# A nanobody against a DUF1918 domain

A surface that mixes charged, polar and greasy groups poses an awkward problem: a binder must cover the hydrocarbon without leaving charges or hydrogen-bonding groups stranded from water. The target, a DUF1918 domain-containing protein from Actinomycetota, presented such a surface across its strands and loops. Nothing here was measured, and every structure and outcome was computed.

Target sequence: MEIGTRVEVRNNFDHEWARGFEVIEVDMVSEEPAYRVKRTADGRPLPVWFTEDSIREERRGRGMWWV

Starting nanobody: QVQLQESGGGLVQAGGSLRLSCAVSGIAVINSDMYWYRQAPGKQRELVAIIFPGGLILYADSAKGRFTISRDNTKNTVYLQMDNLKPEDTAVYYCNAYVALIDYWGQGTQVTVSS

Co-folded model of the target and the binder:
Amino acid sequence: MEIGTRVEVRNNFDHEWARGFEVIEVDMVSEEPAYRVKRTADGRPLPVWFTEDSIREERRGRGMWWV
Amino acid sequence: QVQLQESGGGLVQAGGSLRLSCAVSGIAVINSDMYWYRQAPGKQRELVAIIFPGGLILYADSAKGRFTISRDNTKNTVYLQMDNLKPEDTAVYYCNAYVALIDYWGQGTQVTVSS
């Protein structure tokens, strides 16, 4: 995933995904990429890093069903 | 006129538990990003846990599996349940609220974990 990608994140046992974030930084640590995100509504960067199991590209729920 | 007041800190033996409270006035916790941070002497302040208005909860790796953030919207209060405490958890714990682009901070409560 690249900077600017719209994403969903999670970090709890219920595995619920939260929408409305955007990748702002990618760090290529020794094993796999880690990501920092911001909330798109207000640009607030989150003070945590996400690994690939905790972040995924947001489904673009706005107009993608016709394709 | 926004105030955050932490309580529940103290001295506890390793393996013990504490529950911190953050009583909030002037804003509604249900509409705020609510954080717990901690700062040990000589170290940078570090995130512990977040709860968002929609109910998303995030933990720092150091807190996962041992600490639980929660809120009671009718009491306008946020909690941090800390279990299986270790000496390295010794710090001042701060409550932080972010709402309408403004950060609000409490005064902090000291947690000391003895071996």
């Amino acid at each position: 995933m690249e900077i600017g990608t719209r994403v969903e994140v999670r970090n709890n046992f219920d595995h619920e995904w939260a929408r409305g974030f955007e990748v702002i930084e990618v760090d290529m640590v020794s094993e796999e990429p880690a990501y920092r995100v911001k909330r798109t509504a207000d640009g607030r960067p989150l003070p945590v890093w996400f690994t690939e199991d905790s972040i995924r590209e947001e489904r673009r729920g706005r107009g993608m069903w016709w394709v | 006129q926004v105030q955050l007041q932490e309580s529940g800190g103290g001295l506890v033996q390793a393996g013990g538990s504490l529950r911190l409270s953050c009583a909030v006035s002037g804003i509604a916790v249900i509409n705020s990003d609510m954080y717990w941070y901690r700062q040990a002497p000589g170290k940078q302040r570090e995130l512990v846990a977040i709860i968002f208005p929609g109910g998303l909860i995030l933990y720092a790796d150091s807190a996962k599996g041992r600490f639980t953030i929660s809120r009671d919207n009718t009491k306008n209060t946020v909690y941090l349940q800390m279990d299986n405490l270790k000496p390295e958890d010794t710090a001042v714990y701060y409550c932080n609220a972010y709402v309408a682009l403004i950060d609000y901070w409490g005064q902090g409560t000291q947690v000391t974990v003895s071996s």

Residues were numbered sequentially along each chain, without an antibody numbering scheme. Each mutant was made from, and compared with, the best design so far, called the working design.

## The target's R44 and the end of CDR2

The predicted effect of Y to R at position 35, in CDR1, was detrimental. The tyrosine had hydrogen-bonded to target R44 and rested against P47, whereas the mutant could not be placed reliably. A positive charge beside R44 was probably unwelcome.

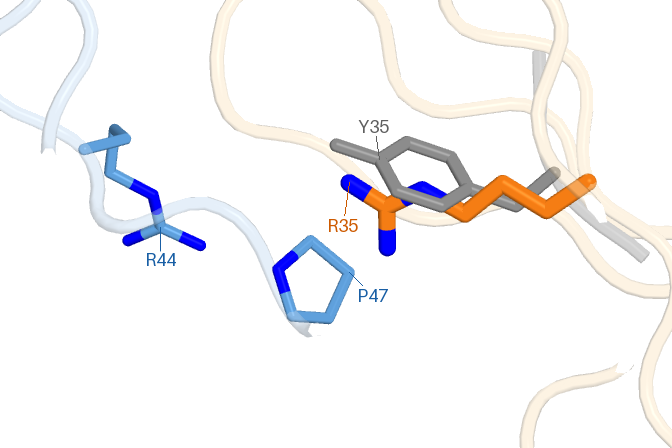
Y to R at position 35 near R44 and P47, with the old side chain gray, the new one orange and target residues blue. In every panel, a dashed line is a polar contact in that particular model; a bond that most other predictions lack is treated as absent in the text.

Changing Y to S at position 59, in CDR2, made for a far better predicted binder, which became the working design. The tyrosine had only grazed target N11, while the serine formed a backbone hydrogen bond with N12. Binder G55 gained a backbone hydrogen bond to target N11, and binder L56 reached V9 and N11, although binder L58 lost N11. Removing the ring apparently let CDR2 settle differently.

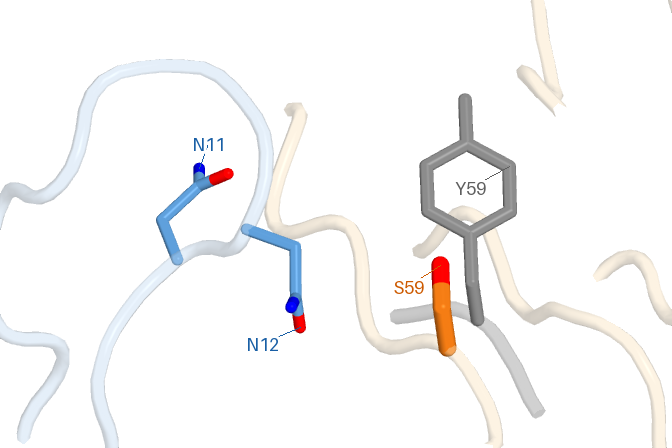
Y to S at position 59, with target N11 and N12.

With D to Q at position 103, in CDR3, the modelled hold on the target was far looser. The aspartate had formed a salt bridge with target R44, which the neutral glutamine scarcely reached. The negative charge seemed to matter.

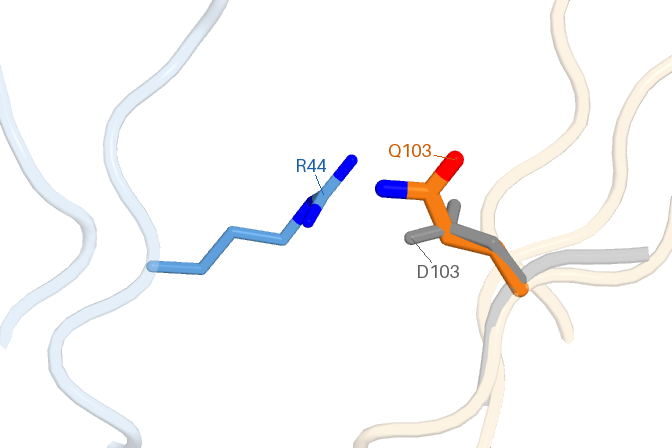
D to Q at position 103, with target R44.

## CDR2 and the target's nonpolar side chains

Modelling suggested that the binder gained affinity upon F to L at position 52, and this substitution was carried forward. The phenylalanine had packed against target L46, while the leucine only brushed F21, R39 and L46. These lighter contacts did not explain the gain.

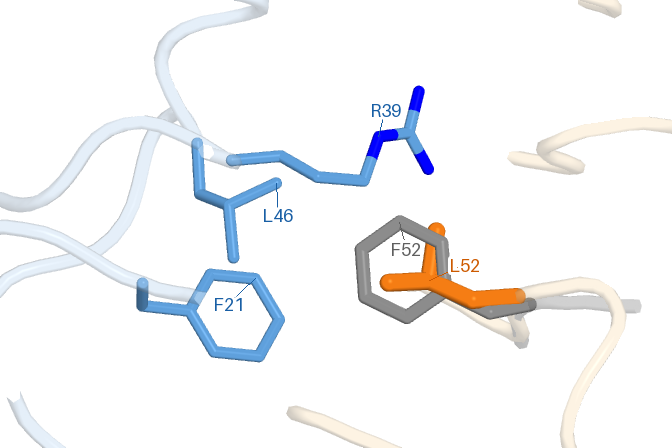
F to L at position 52, with target F21, R39 and L46.

The outcome of combining D to Y at position 33, L to G at 52 and L to V at 56 was a large predicted loss of binding. No dependable pose emerged. The mutant removed the CDR1 aspartate that paired with target R39 and shortened both leucines, so no single cause could be assigned.

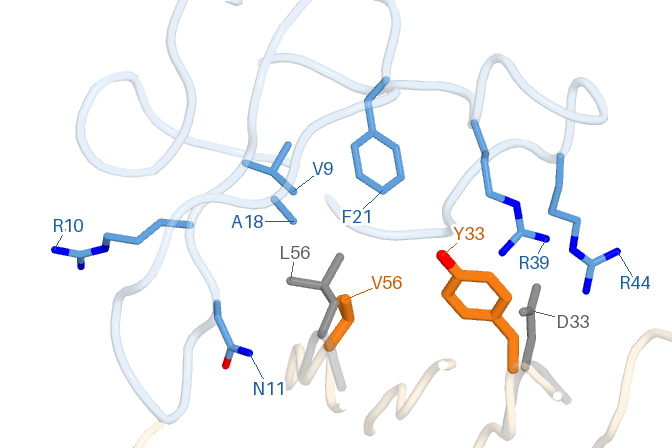
L to V at 56 and D to Y at 33, overlaid on the earlier pose, with target V9, R10, N11, A18, F21, R39 and R44.

The computed effect of L to T at position 56 alone was strongly detrimental. The leucine had lain against target V9, N11, A18 and F21, but threonine kept only N11. A short, β-branched side chain probably could not span this largely nonpolar patch.

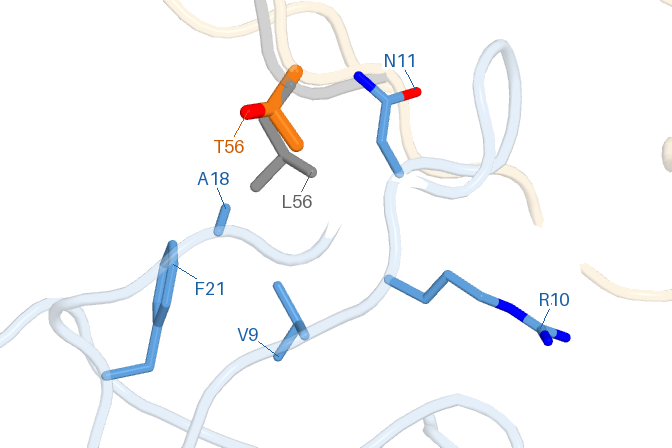
L to T at position 56, with target V9, R10, N11, A18 and F21.

## The target's N11 loop and the CDR3 edge

Together, Y to V at position 35, G to Y at 55 and S to K at 59 made for a better predicted binder, and all three entered the working design. Y55 kept the glycine's backbone hydrogen bond to target N11 and added packing against F13. V35 made no lasting contact, and K59 only skimmed target N12 and V48, without the serine's hydrogen bond. Binder D33 now also paired with target R44, binder L52 packed against L46, and binder L56 lost V9. This mutant alone could not apportion the credit.

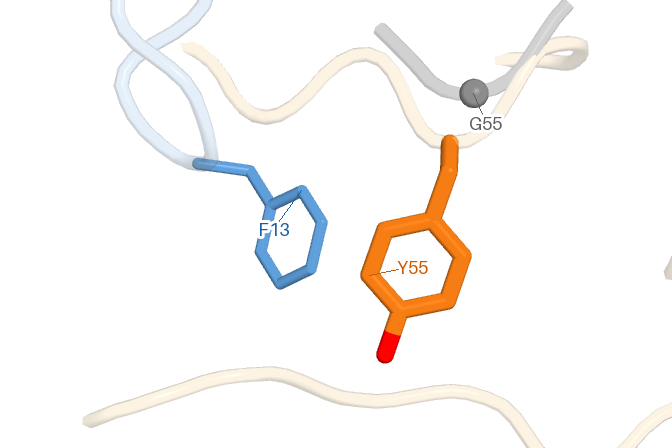
G to Y at position 55, with target F13.

With Y to I at position 55, L to V at 56 and L to F at 101, the predicted grip was far looser. I55 and V56 barely reached target N11, giving up the hydrogen bond and the packing on F13, A18 and F21. In CDR3, F101 remained as marginal to target D42 as the leucine had been. The contacts pointed to CDR2, without singling out a substitution.

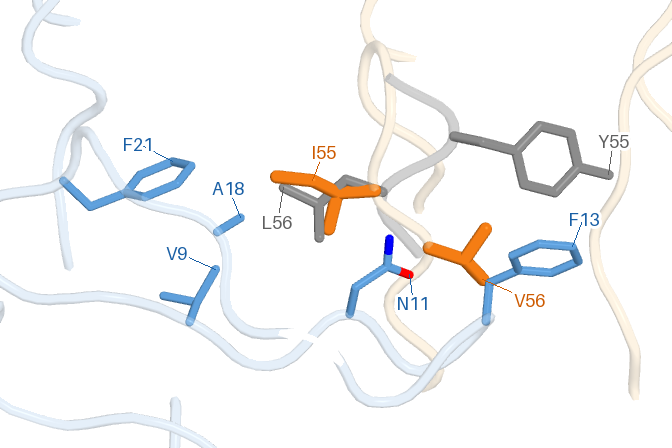
L to V at 56 and Y to I at 55, with target V9, N11, F13, A18 and F21.

Modelling suggested that affinity was roughly retained upon Y to F at position 55. Phenylalanine preserved the backbone bond to target N11 and the packing on F13, so the hydroxyl appeared dispensable. The working design kept tyrosine.

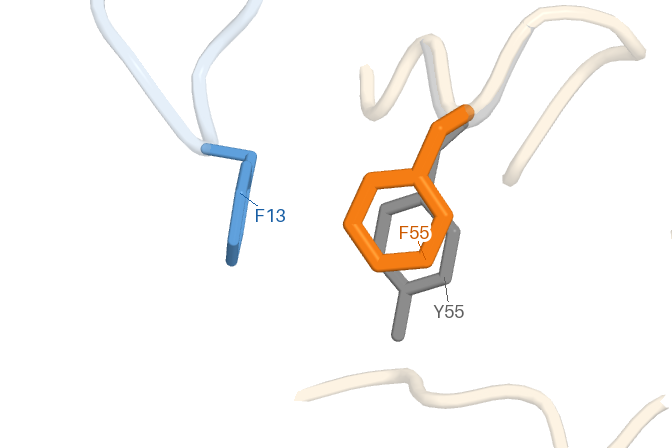
Y to F at position 55, with target F13.

The outcome of Y to W at position 98, in CDR3, was no real change in predicted binding. Both rings lay against target R44, as aromatic faces often do with arginine. Tryptophan also reached D42, without evident benefit, and was not adopted.

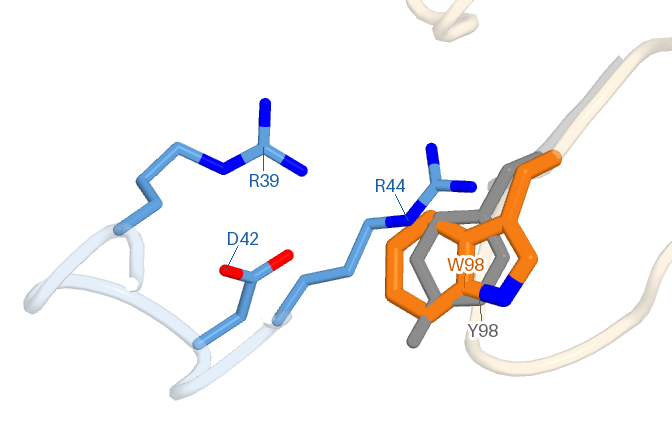
Y to W at position 98, with target R39, D42 and R44.

The predicted effect of Y to G at position 55 was strongly detrimental. The backbone bond to target N11 survived, but the packing on F13 vanished. Binder L56 regained target V9 and binder K59 made a backbone hydrogen bond with N12, yet these did not compensate. This reversal isolated the ring as an important part of the earlier triple substitution.

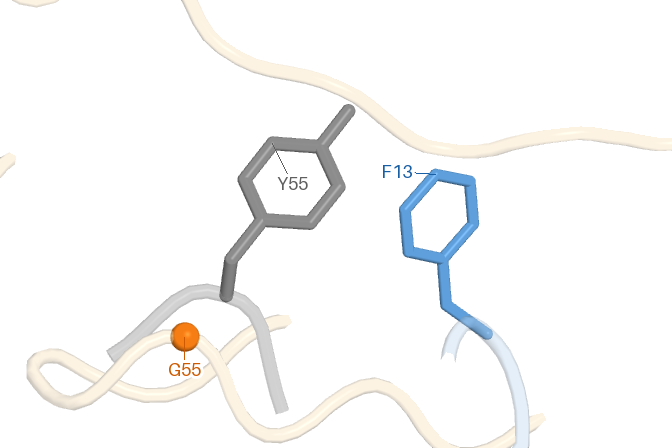
Y to G at position 55, with target F13.

Combining I to L at position 50, Y to H at 55 and L to F at 58 made for a far worse predicted binder. L50 still packed on target P47, and F58 kept F50 while trading V48 for V9 and N11. H55 lost F13 and the bond to N11, although binder K59 gained a backbone bond to N12. The loss at 55 was a plausible, unproven cause.

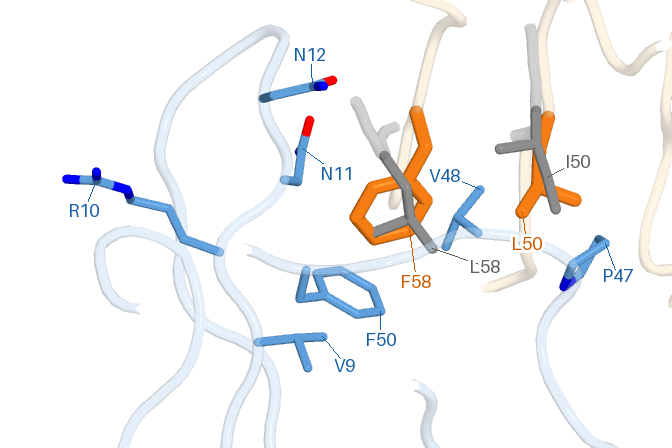
L to F at 58 and I to L at 50, with target V9, R10, N11, N12, P47, V48 and F50.

With Y to V at position 55, the modelled hold was looser. Valine retained both the backbone bond to target N11 and contact with F13, so the contacts alone did not account for this. It presumably covered F13 less well than a six-membered ring.

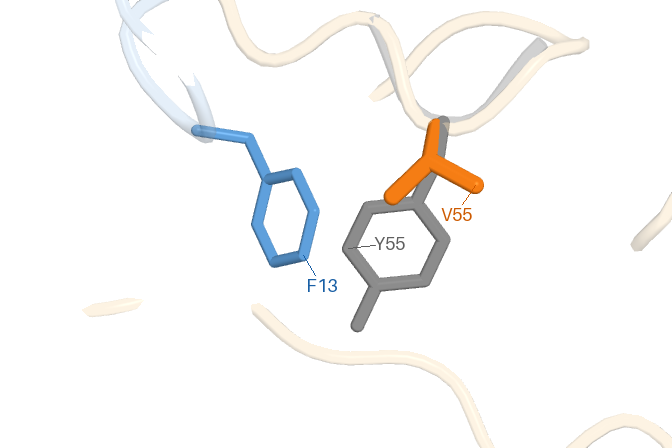
Y to V at position 55, with target F13.

## The CDR2 turn and the target's arginines

Modelling suggested that much affinity was lost upon D to L at position 33, L to Y at 52 and Y to R at 55. The mutant had no trustworthy pose. It removed the acid that paired with target R39 and R44 and replaced the side chains resting on L46 and F13, any of which might have contributed.

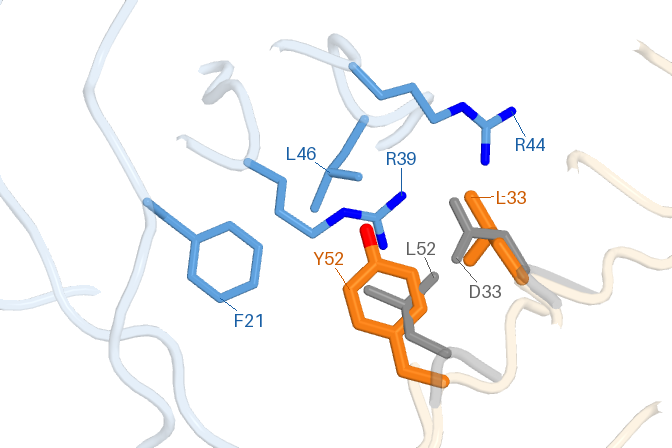
L to Y at 52 and D to L at 33, overlaid on the earlier pose, with target F21, R39, R44 and L46.

The outcome of G to Y at position 54 was a large loss of predicted binding. Neither residue contacted the target steadily, so the contacts offered no explanation. The turn may have needed a backbone conformation that glycine adopts most easily.

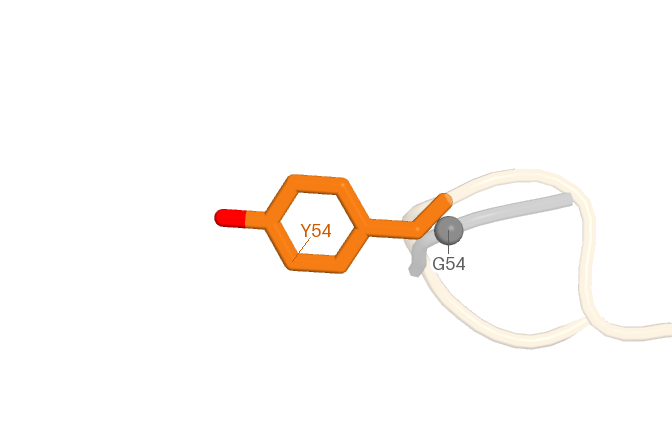
G to Y at position 54, with no target residue close enough to be drawn.

The computed effect of L to Q at position 52, Y to S at 55 and Y to R at 98 was strongly detrimental. The model could not settle on a pose. Polar groups replaced the side chains that had covered target L46 and F13, and a positive charge replaced the ring beside R44, leaving several possible causes.

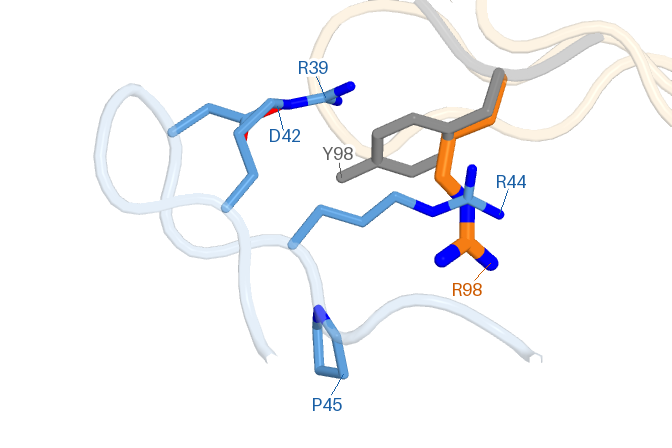
Y to R at position 98, overlaid on the earlier pose, with target R39, D42, R44 and P45.

Combining L to D at position 52, G to N at 54 and Y to R at 98 made for a far worse predicted binder, again without a reliable pose. An acid facing target L46, the loss of the turn's glycine or repulsion from target R44 could each have been responsible.

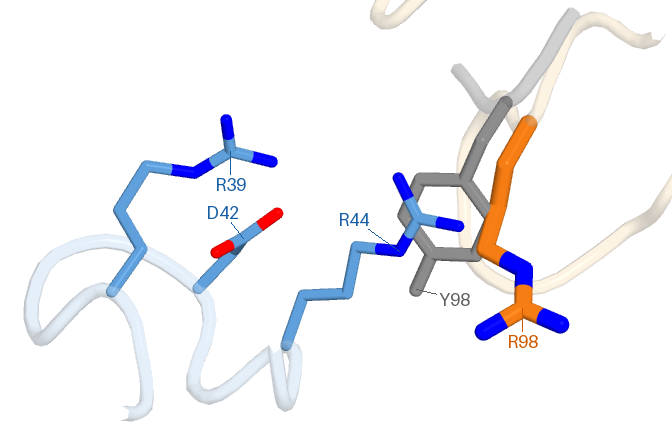
Y to R at position 98, overlaid on the earlier pose, with target R39, D42 and R44.

## The whole interface

The best design carried Y to V at position 35, F to L at 52, G to Y at 55 and Y to K at 59. It was predicted to bind far better than the starting nanobody, with a confidently modelled interface.

Final nanobody: QVQLQESGGGLVQAGGSLRLSCAVSGIAVINSDMVWYRQAPGKQRELVAIILPGYLILKADSAKGRFTISRDNTKNTVYLQMDNLKPEDTAVYYCNAYVALIDYWGQGTQVTVSS

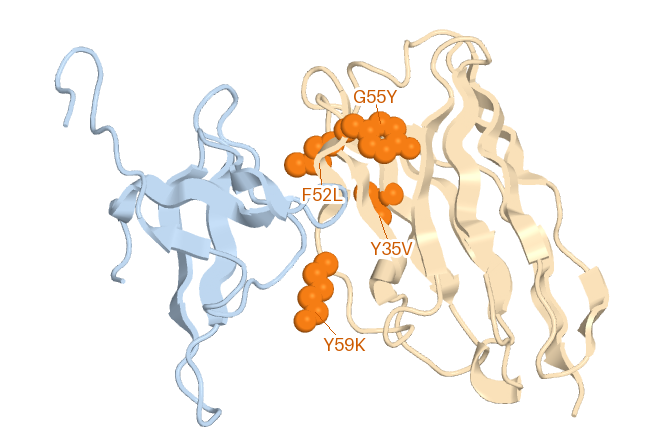
The final complex, with the target pale blue, the binder pale orange and side chains that differ from the start as orange spheres.

The predictions favored an interface carried mainly by CDR2. They preferred tyrosine or phenylalanine at 55 over target F13, leucine at 56 against A18 and F21, leucine over phenylalanine at 52 beside L46, and glycine at 54. Backbone hydrogen bonds tied binder Y55 to target N11 and binder I57 to N11 and N12, while binder L47, I50 and L58 covered target P47, V48 and F50.

Around target R39 and R44, the models favored acids and aromatic rings: D33 for salt bridges, although it was never changed alone, and tyrosine or tryptophan at 98. Aspartate was also preferred at 103, though its salt bridge was not among the final design's main contacts. The predictions argued against tyrosine at 59, bulk at 54, shorter side chains at 55 or 56, and new positive charge near target R44.